The target was a bacterial methylated-DNA-[protein]-cysteine S-methyltransferase DNA binding domain-containing protein.

Target sequence: MVSYFSNNTSLENRALQIWQVLIGFSYDRKITTYGEIADILGYKGAGTMDRQLGHILHFCSQNKLPPLSVLVVNAETGLPGDGFDSIGDLHKSREKVFNYDWFNLMPPTPEQFAQSWSVAEENDFNI

Starting nanobody, numbered sequentially along the chain: QVQLVESGGALVQPGGSLRLSCAASGFEDVVFRMRWYRQAPGKEREWVAGMNLFFGRISYEDSVKGRFTISRDDARNTVYLQMNSLKPEDTAVYYCNVQGIDKYWGQGTQVTVSS

Predicted starting complex, target first:
């Protein structure tokens, strides 16, 4: 029995859907935009993607994986989020993402993404 | 070398104001969260305020809402905590916490609110 993302639209399922695109872009060393991902996946509006990228970001952080979500940028700024200007070095973080063997990693399940999101909110007091 | 250096702690009277700073340096990886914690003598460290840098979200512990403001200076990698209407119960060592792949803590700065 096959399942479709169009029938499973929770944040954690969409996080898995986006994950699949991003690990392929990582292999190609490609920076992408919110709009491009939305076009590929058929999403309406890039704004609905922040929480899904947050699931990916928290999962990576909690498991000491490179921060896959930094491959996605705002087309106007060339930076993640609303002009994300981290204290750290974005270029070095992206190099760690690009050099990681994502295809050897078993993909996280939607339940694992949801758990990572819940832990992040609980441990970080709603952020 | 990653370093977090808090400053700005002082002795102030009730109703006074202080601005704490947390200067960050030596980070190679991106940072997603910047937070302030505090610890009063004999008590557990408690979260005060937090900022998610990726999504631009800010949150405060209930007892400081409306009195404290967290902010940052993009050009200088510095996080601030503006503390207004200070009360004796705000007396504590205040700690900066920064998180990306790993979590880092500063050494703390003492705030004392007393007549």
């Amino acid at each position: 029995m096959v399942s479709y993302f169009s029938n499973n639209t929770s944040l954690e399922n969409r996080a898995l859907q986006i994950w699949q695109v991003l690990i392929g872009f990582s292999y190609d060393r490609k920076i992408t935009t919110y709009g491009e991902i939305a076009d590929i996946l058929g999403y309406k509006g890039a704004g609905t993607m922040d929480r899904q990228l947050g699931h990916i970001l928290h999962f990576c952080s909690q498991n000491k994986l490179p921060p896959l979500s930094v491959l996605v940028v705002n087309a106007e700024t060339g930076l993640p989020g609303d002009g994300f200007d981290s204290i750290g070095d974005l270029h070095k973080s992206r190099e760690k993402v690009f050099n990681y063997d994502w295809f050897n990693l078993m993909p996280p399940t939607p339940e694992q993404f949801a758990q990572s999101w819940s832990v992040a909110e609980e441990n970080d007091f709603n952020i | 070398q990653v370093q977090l250096v808090e400053s700005g702690g002082a002795l102030v009277q009730p109703g006074g104001s202080l601005r704490l700073s947390c200067a960050a340096s030596g980070f190679e990886d991106v940072v997603f969260r910047m937070r302030w914690y505090r610890q009063a003598p004999g008590k557990e460290r408690e979260w005060v305020a937090g900022m998610n840098l990726f999504f631009g979200r800010i949150s405060y512990e209930d007892s400081v809402k409306g009195r404290f403001t967290i902010s940052r200076d993009d050009a200088r990698n510095t996080v601030y905590l503006q503390m207004n209407s200070l009360k004796p119960e705000d007396t504590a060592v205040y700690y900066c916490n920064v998180q990306g792949i790993d979590k880092y803590w500063g050494q703390g700065t003492q705030v004392t609110v007393s007549s």

Every structure and effect on binding described here came from computation, not from an experiment.

The first variant, N52S, shortened a CDR2 asparagine that rested against target I127. It was predicted to destabilize the complex. The model could not place this variant reliably, so the cause was unclear, and the starting design remained the parent.

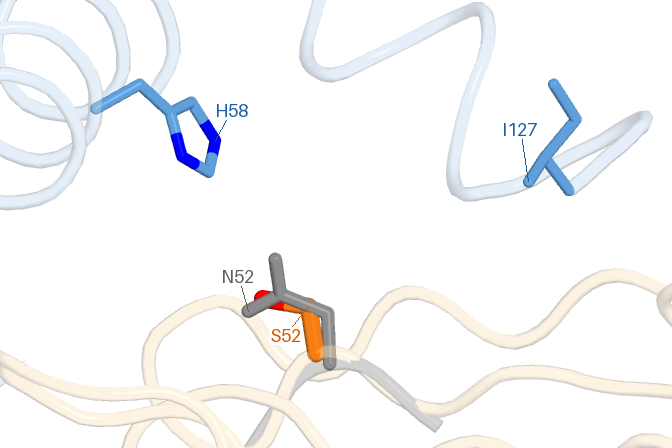
N52S near target H58 and I127, with the old side chain in gray, the new one in orange and target residues in blue. In every panel, a dashed line is a polar contact in that particular model; the text follows the consensus of the predictions, so the two can differ.

V30R replaced a CDR1 valine nestled among target P67, F84, S86, L90 and S93. The mutation was computed to be unfavorable. No dependable structure emerged, but a long, charged arginine probably suited this largely nonpolar pocket poorly.

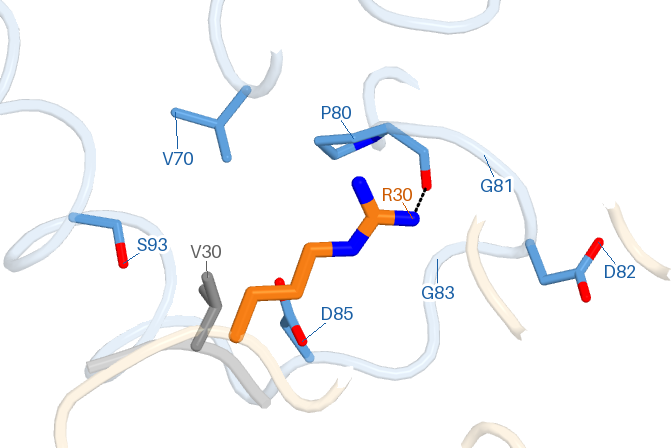
V30R with target V70, P80 to G83, D85 and S93.

R35K exchanged one positive residue for another in CDR1, where arginine formed a salt bridge with target D124. The swap was predicted to be neutral and was not kept. Lysine gave up the bridge and hydrogen bonded to the backbone of target N123, perhaps a roughly even trade.

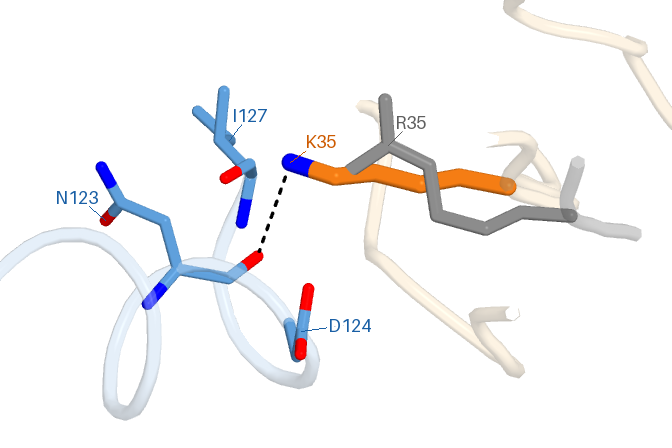
R35K beside target N123, D124 and I127.

In F27L+F32S+M51R, the two CDR1 phenylalanines had touched target I87 and L57, respectively, while the CDR2 methionine only grazed target I127. The combination was predicted to be deleterious, and its binding mode was uncertain. Losing two aromatic rings may have cost packing, though no single mutation could be blamed.

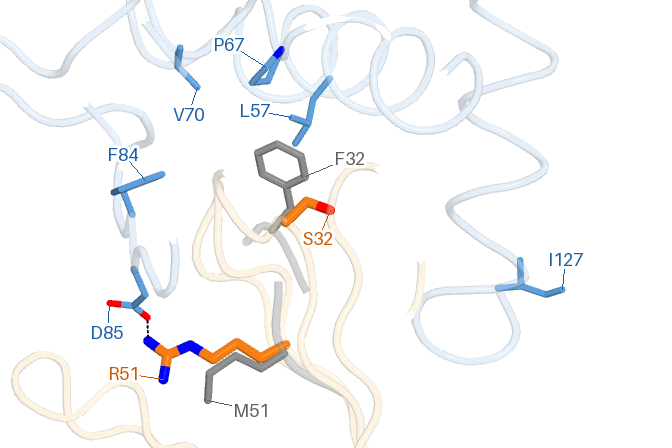
F32S and M51R with target L57, P67, V70, F84 and I127.

V31Y+F54H+I58W altered both loops as well. Binder V31 contacted target S86 and I87, binder F54 sat among target L57, S69, V70, P80 and F84, and binder I58 had no consistent partner. This variant was computed to be unfavorable. Its geometry was unresolved, but a more polar histidine in that greasy pocket was one plausible cause.

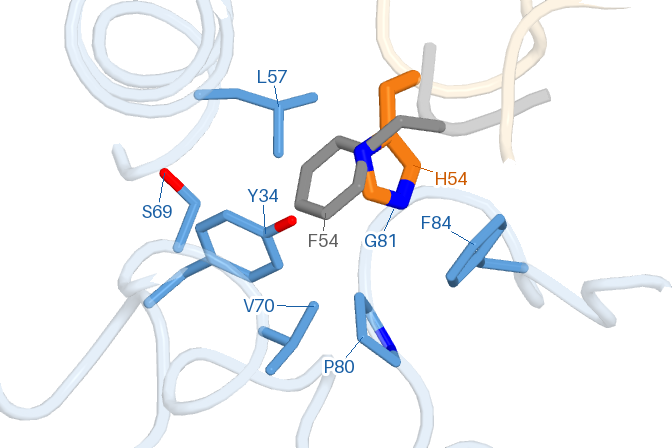
F54H overlaid on the parent's pose, amid target L57, V70, P80 and F84.

F54L changed that pocket residue alone, replacing the ring with a branched hydrocarbon. It was predicted to destabilize the complex. Although there was no trustworthy structure to inspect, the result suggested that hydrophobicity was not enough and that size or flatness mattered too.

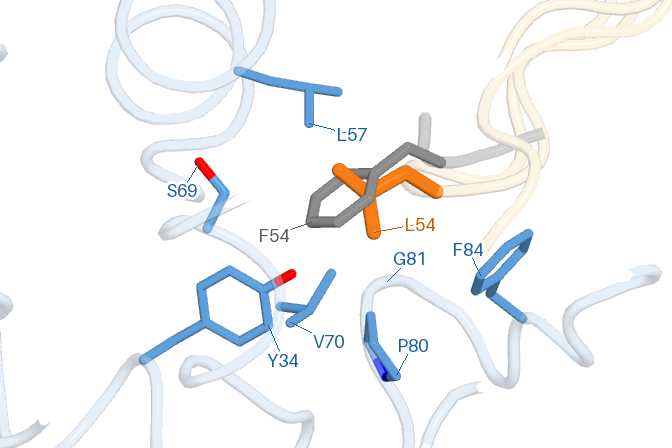
F54L surrounded by target Y34, L57, S69, V70, P80 and F84.

R33F removed a CDR1 arginine that formed a salt bridge with target D124 and hydrogen bonds with target H58 and the I127 backbone. The mutation was predicted to stabilize the complex greatly, and this variant became the parent. The new ring lay against target L57 and H58, while neighboring binder F32 gained contact with target V70. Covering this helix surface was probably worth more than the polar bonds, which must compete with water.

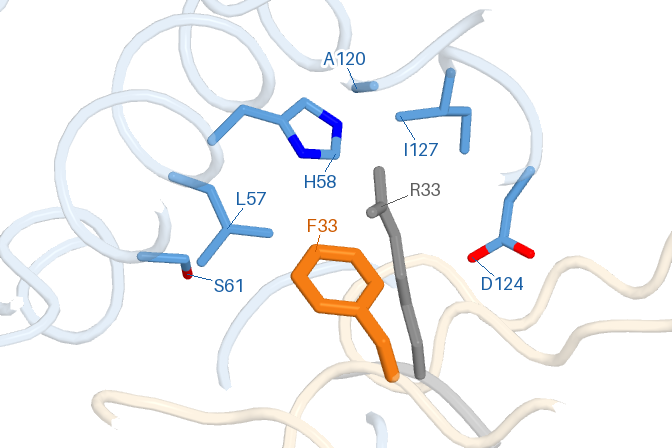
R33F near target L57, H58, D124 and I127.

V31Y+G50Y+F55S came next. Binder V31 held target S86 and I87 through backbone hydrogen bonds. In CDR2, G50 brushed target F125, and F55 covered target D50, L53, G54 and I127. The set was computed to be strongly unfavorable and could not be positioned with confidence. Crowding by the tyrosines or loss of the phenylalanine ring could have been responsible.

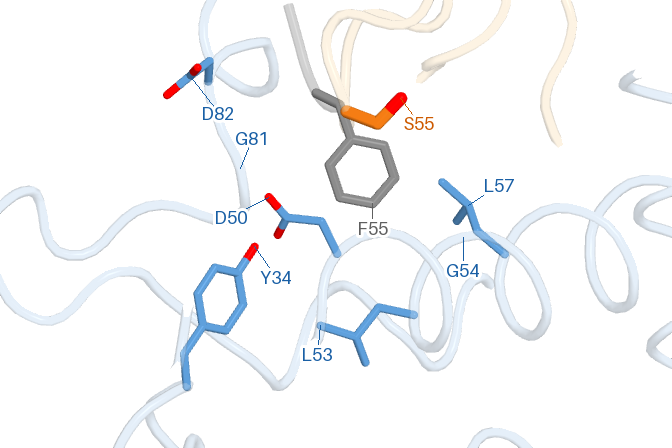
F55S with target D50, L53, G54 and G81.

D29E+N52F+G56K lengthened a CDR1 aspartate paired with target K96 and replaced two CDR2 residues: an asparagine that scarcely reached target F125 and a glycine with no lasting contact. Together they were predicted to be beneficial, and all three joined R33F in the parent. E29 kept the salt bridge, F52 met target L57, H58 and F125, and K56 hydrogen bonded to the backbone of target D82. A gain from bulk at position 52 would fit the earlier serine result, but the contributions were not separated.

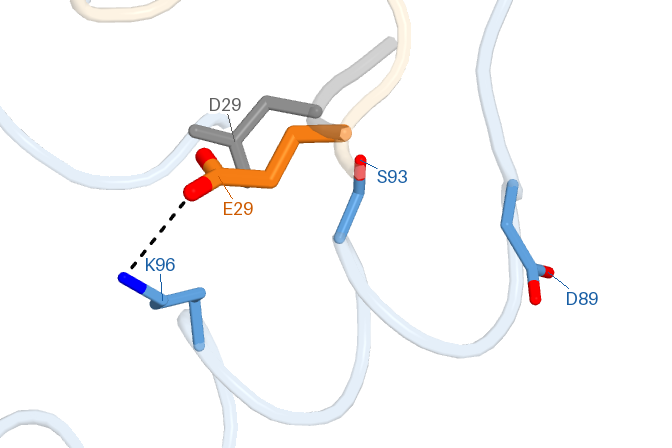
D29E beside target D89, S93 and K96.

F27P put proline in place of the CDR1 ring leaning on target I87. The change was predicted to be deleterious. Proline still touched I87 and also reached target G88, so the local contacts did not explain the result. Its constrained backbone may have strained the loop.

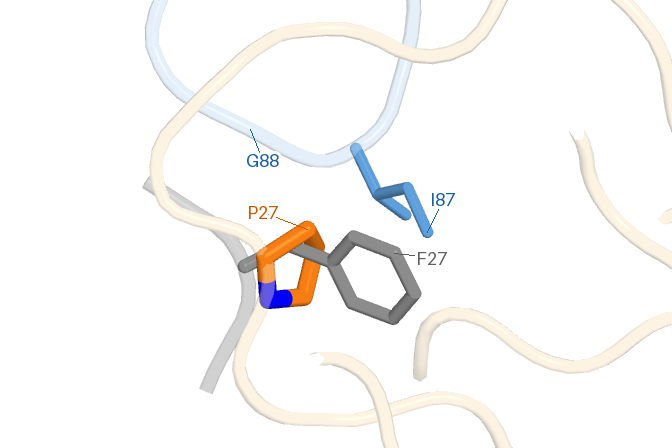
F27P next to target I87 and G88.

F32A+R35Q+F55Y changed three interface residues. Binder F32 touched target L57, P67, V70 and F84, binder R35 bonded to the backbone of target F125 and I127, and binder F55 lay over target D50, G54 and G81. A large destabilization of the complex was predicted, with no reliable arrangement of the partners. Stripping away the well-packed F32 ring was a likely contributor, though it was not tested alone.

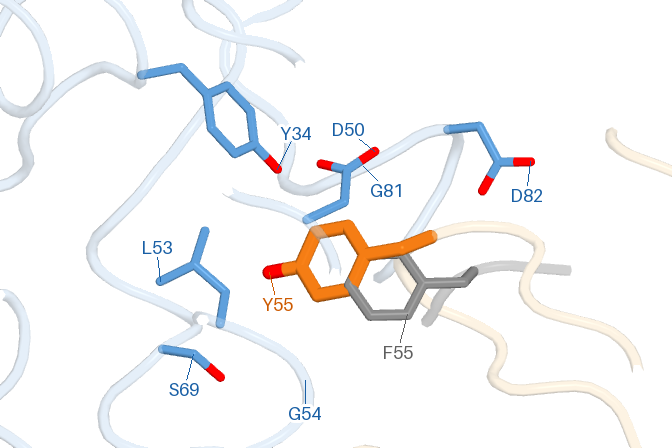
F55Y near target Y34, D50, G54 and G81.

In V30R+L53Y+I101E, the valine had contacted target F84, S86, D89, L90 and S93, the CDR2 leucine target F84 and S86, and the CDR3 isoleucine target K64, P66 and P67. The trio was computed to be highly unfavorable. Its new contacts could not be established, but putting charges on mostly nonpolar patches probably hurt, consistent with V30R alone.

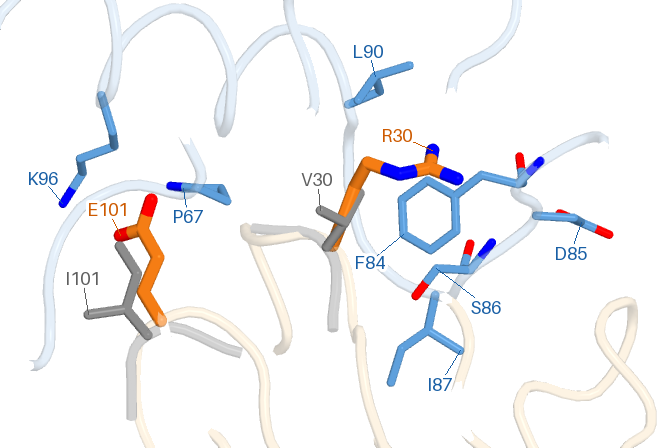
V30R and I101E overlaid on the parent's pose, with target P67, F84, S86 and L90.

Q99V replaced a CDR3 glutamine that hydrogen bonded to the backbone of target S61. It was predicted to stabilize the complex and was carried forward. Valine itself hardly touched S61, but binder F33 regained target L57, and binder R35 and framework W47 picked up target N123. The benefit may therefore have been indirect, with a smaller residue letting its neighbors settle.

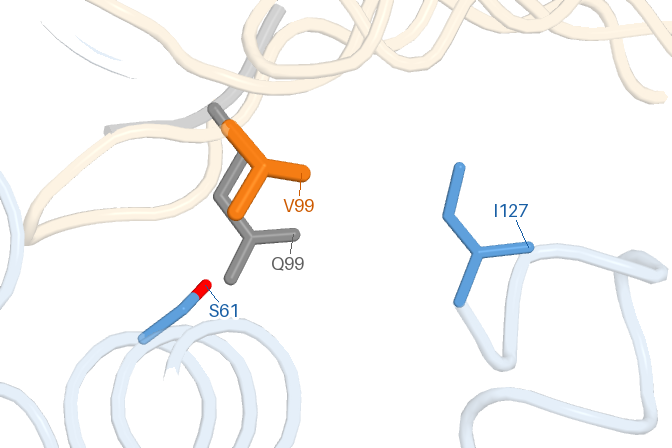
Q99V with target S61 and I127.

F54L was then tried in this parent, where the phenylalanine contacted target L57, S69, V70, P80, G81 and F84 and shared a backbone hydrogen bond with target D82. It was predicted to be strongly deleterious. Again no clear binding mode emerged, and leucine presumably could not fill the space as the ring did.

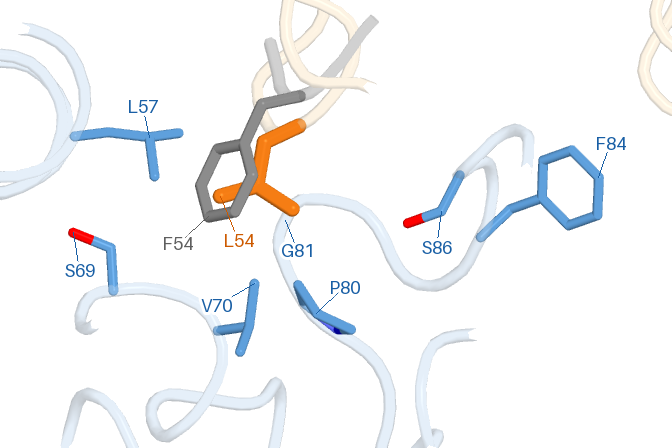
F54L among target L57, V70, P80, G81 and F84.

F33L swapped out the CDR1 ring lying on target L57, H58 and F125. The mutation was computed to be very unfavorable. Leucine lost those partners and touched only target D124. As both arginine and leucine fared worse than phenylalanine, this site appeared to prefer a broad aromatic face.

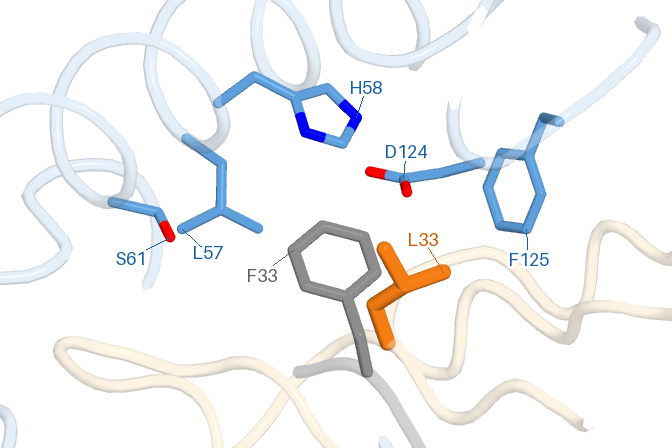
F33L near target L57, H58, D124 and F125.

V30I+F33Y+L53I made three conservative changes: to the valine beside target F84 and L90, the ring on target L57, H58 and F125, and the leucine against target F84 and S86. The variant was predicted to destabilize the complex severely. I30 remained in its pocket, reaching target P67 and V70 but losing F84. Y33 hydrogen bonded to target H58 while losing L57 and F125, and I53 only skimmed the leucine's former partners. Several packing losses may have added up.

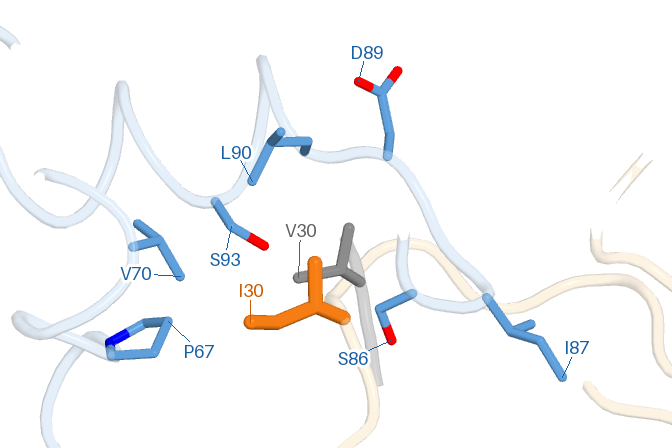
V30I with target P67, V70, S86, L90 and S93.

The best design overall carried D29E+R33F+N52F+G56K+Q99V. Its interface was modelled with confidence, and the complex was predicted to be far more stable than the starting one.

Final sequence: QVQLVESGGALVQPGGSLRLSCAASGFEEVVFFMRWYRQAPGKEREWVAGMFLFFKRISYEDSVKGRFTISRDDARNTVYLQMNSLKPEDTAVYYCNVVGIDKYWGQGTQVTVSS

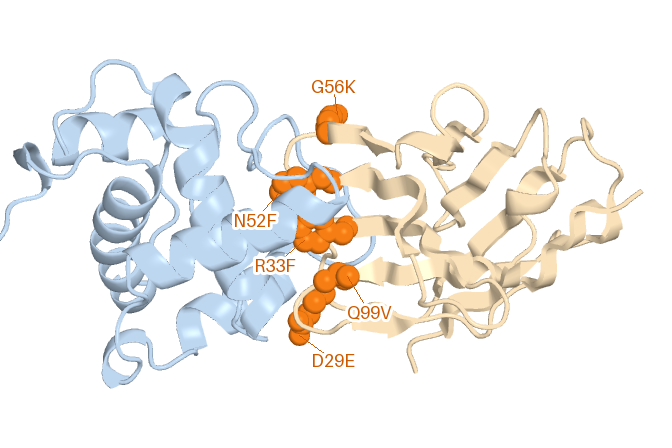
The final complex, with the target in pale blue, the binder in pale orange and the mutated side chains as orange spheres.

For this target, the predictions favored a cluster of aromatic rings around target L57. The clearest cases were binder F33, against target H58 and F125, and binder F54, in the pocket lined by target V70, P80 and F84. Binder F32, F52 and F55 extended that surface, although their support came only from combined mutations.

Around this core, the favored design kept compact nonpolar residues at binder positions 30, 31, 53 and 101, phenylalanine at 27, and valine rather than glutamine at 99. Its salt bridges paired binder E29 with target K96 and binder R57 with target D124, while position 35 tolerated either arginine or lysine in the starting design. The predictions argued against leucine at 33 or 54, arginine at 30, serine at 52 and proline at 27, and against assuming that a set of conservative swaps would preserve the packing.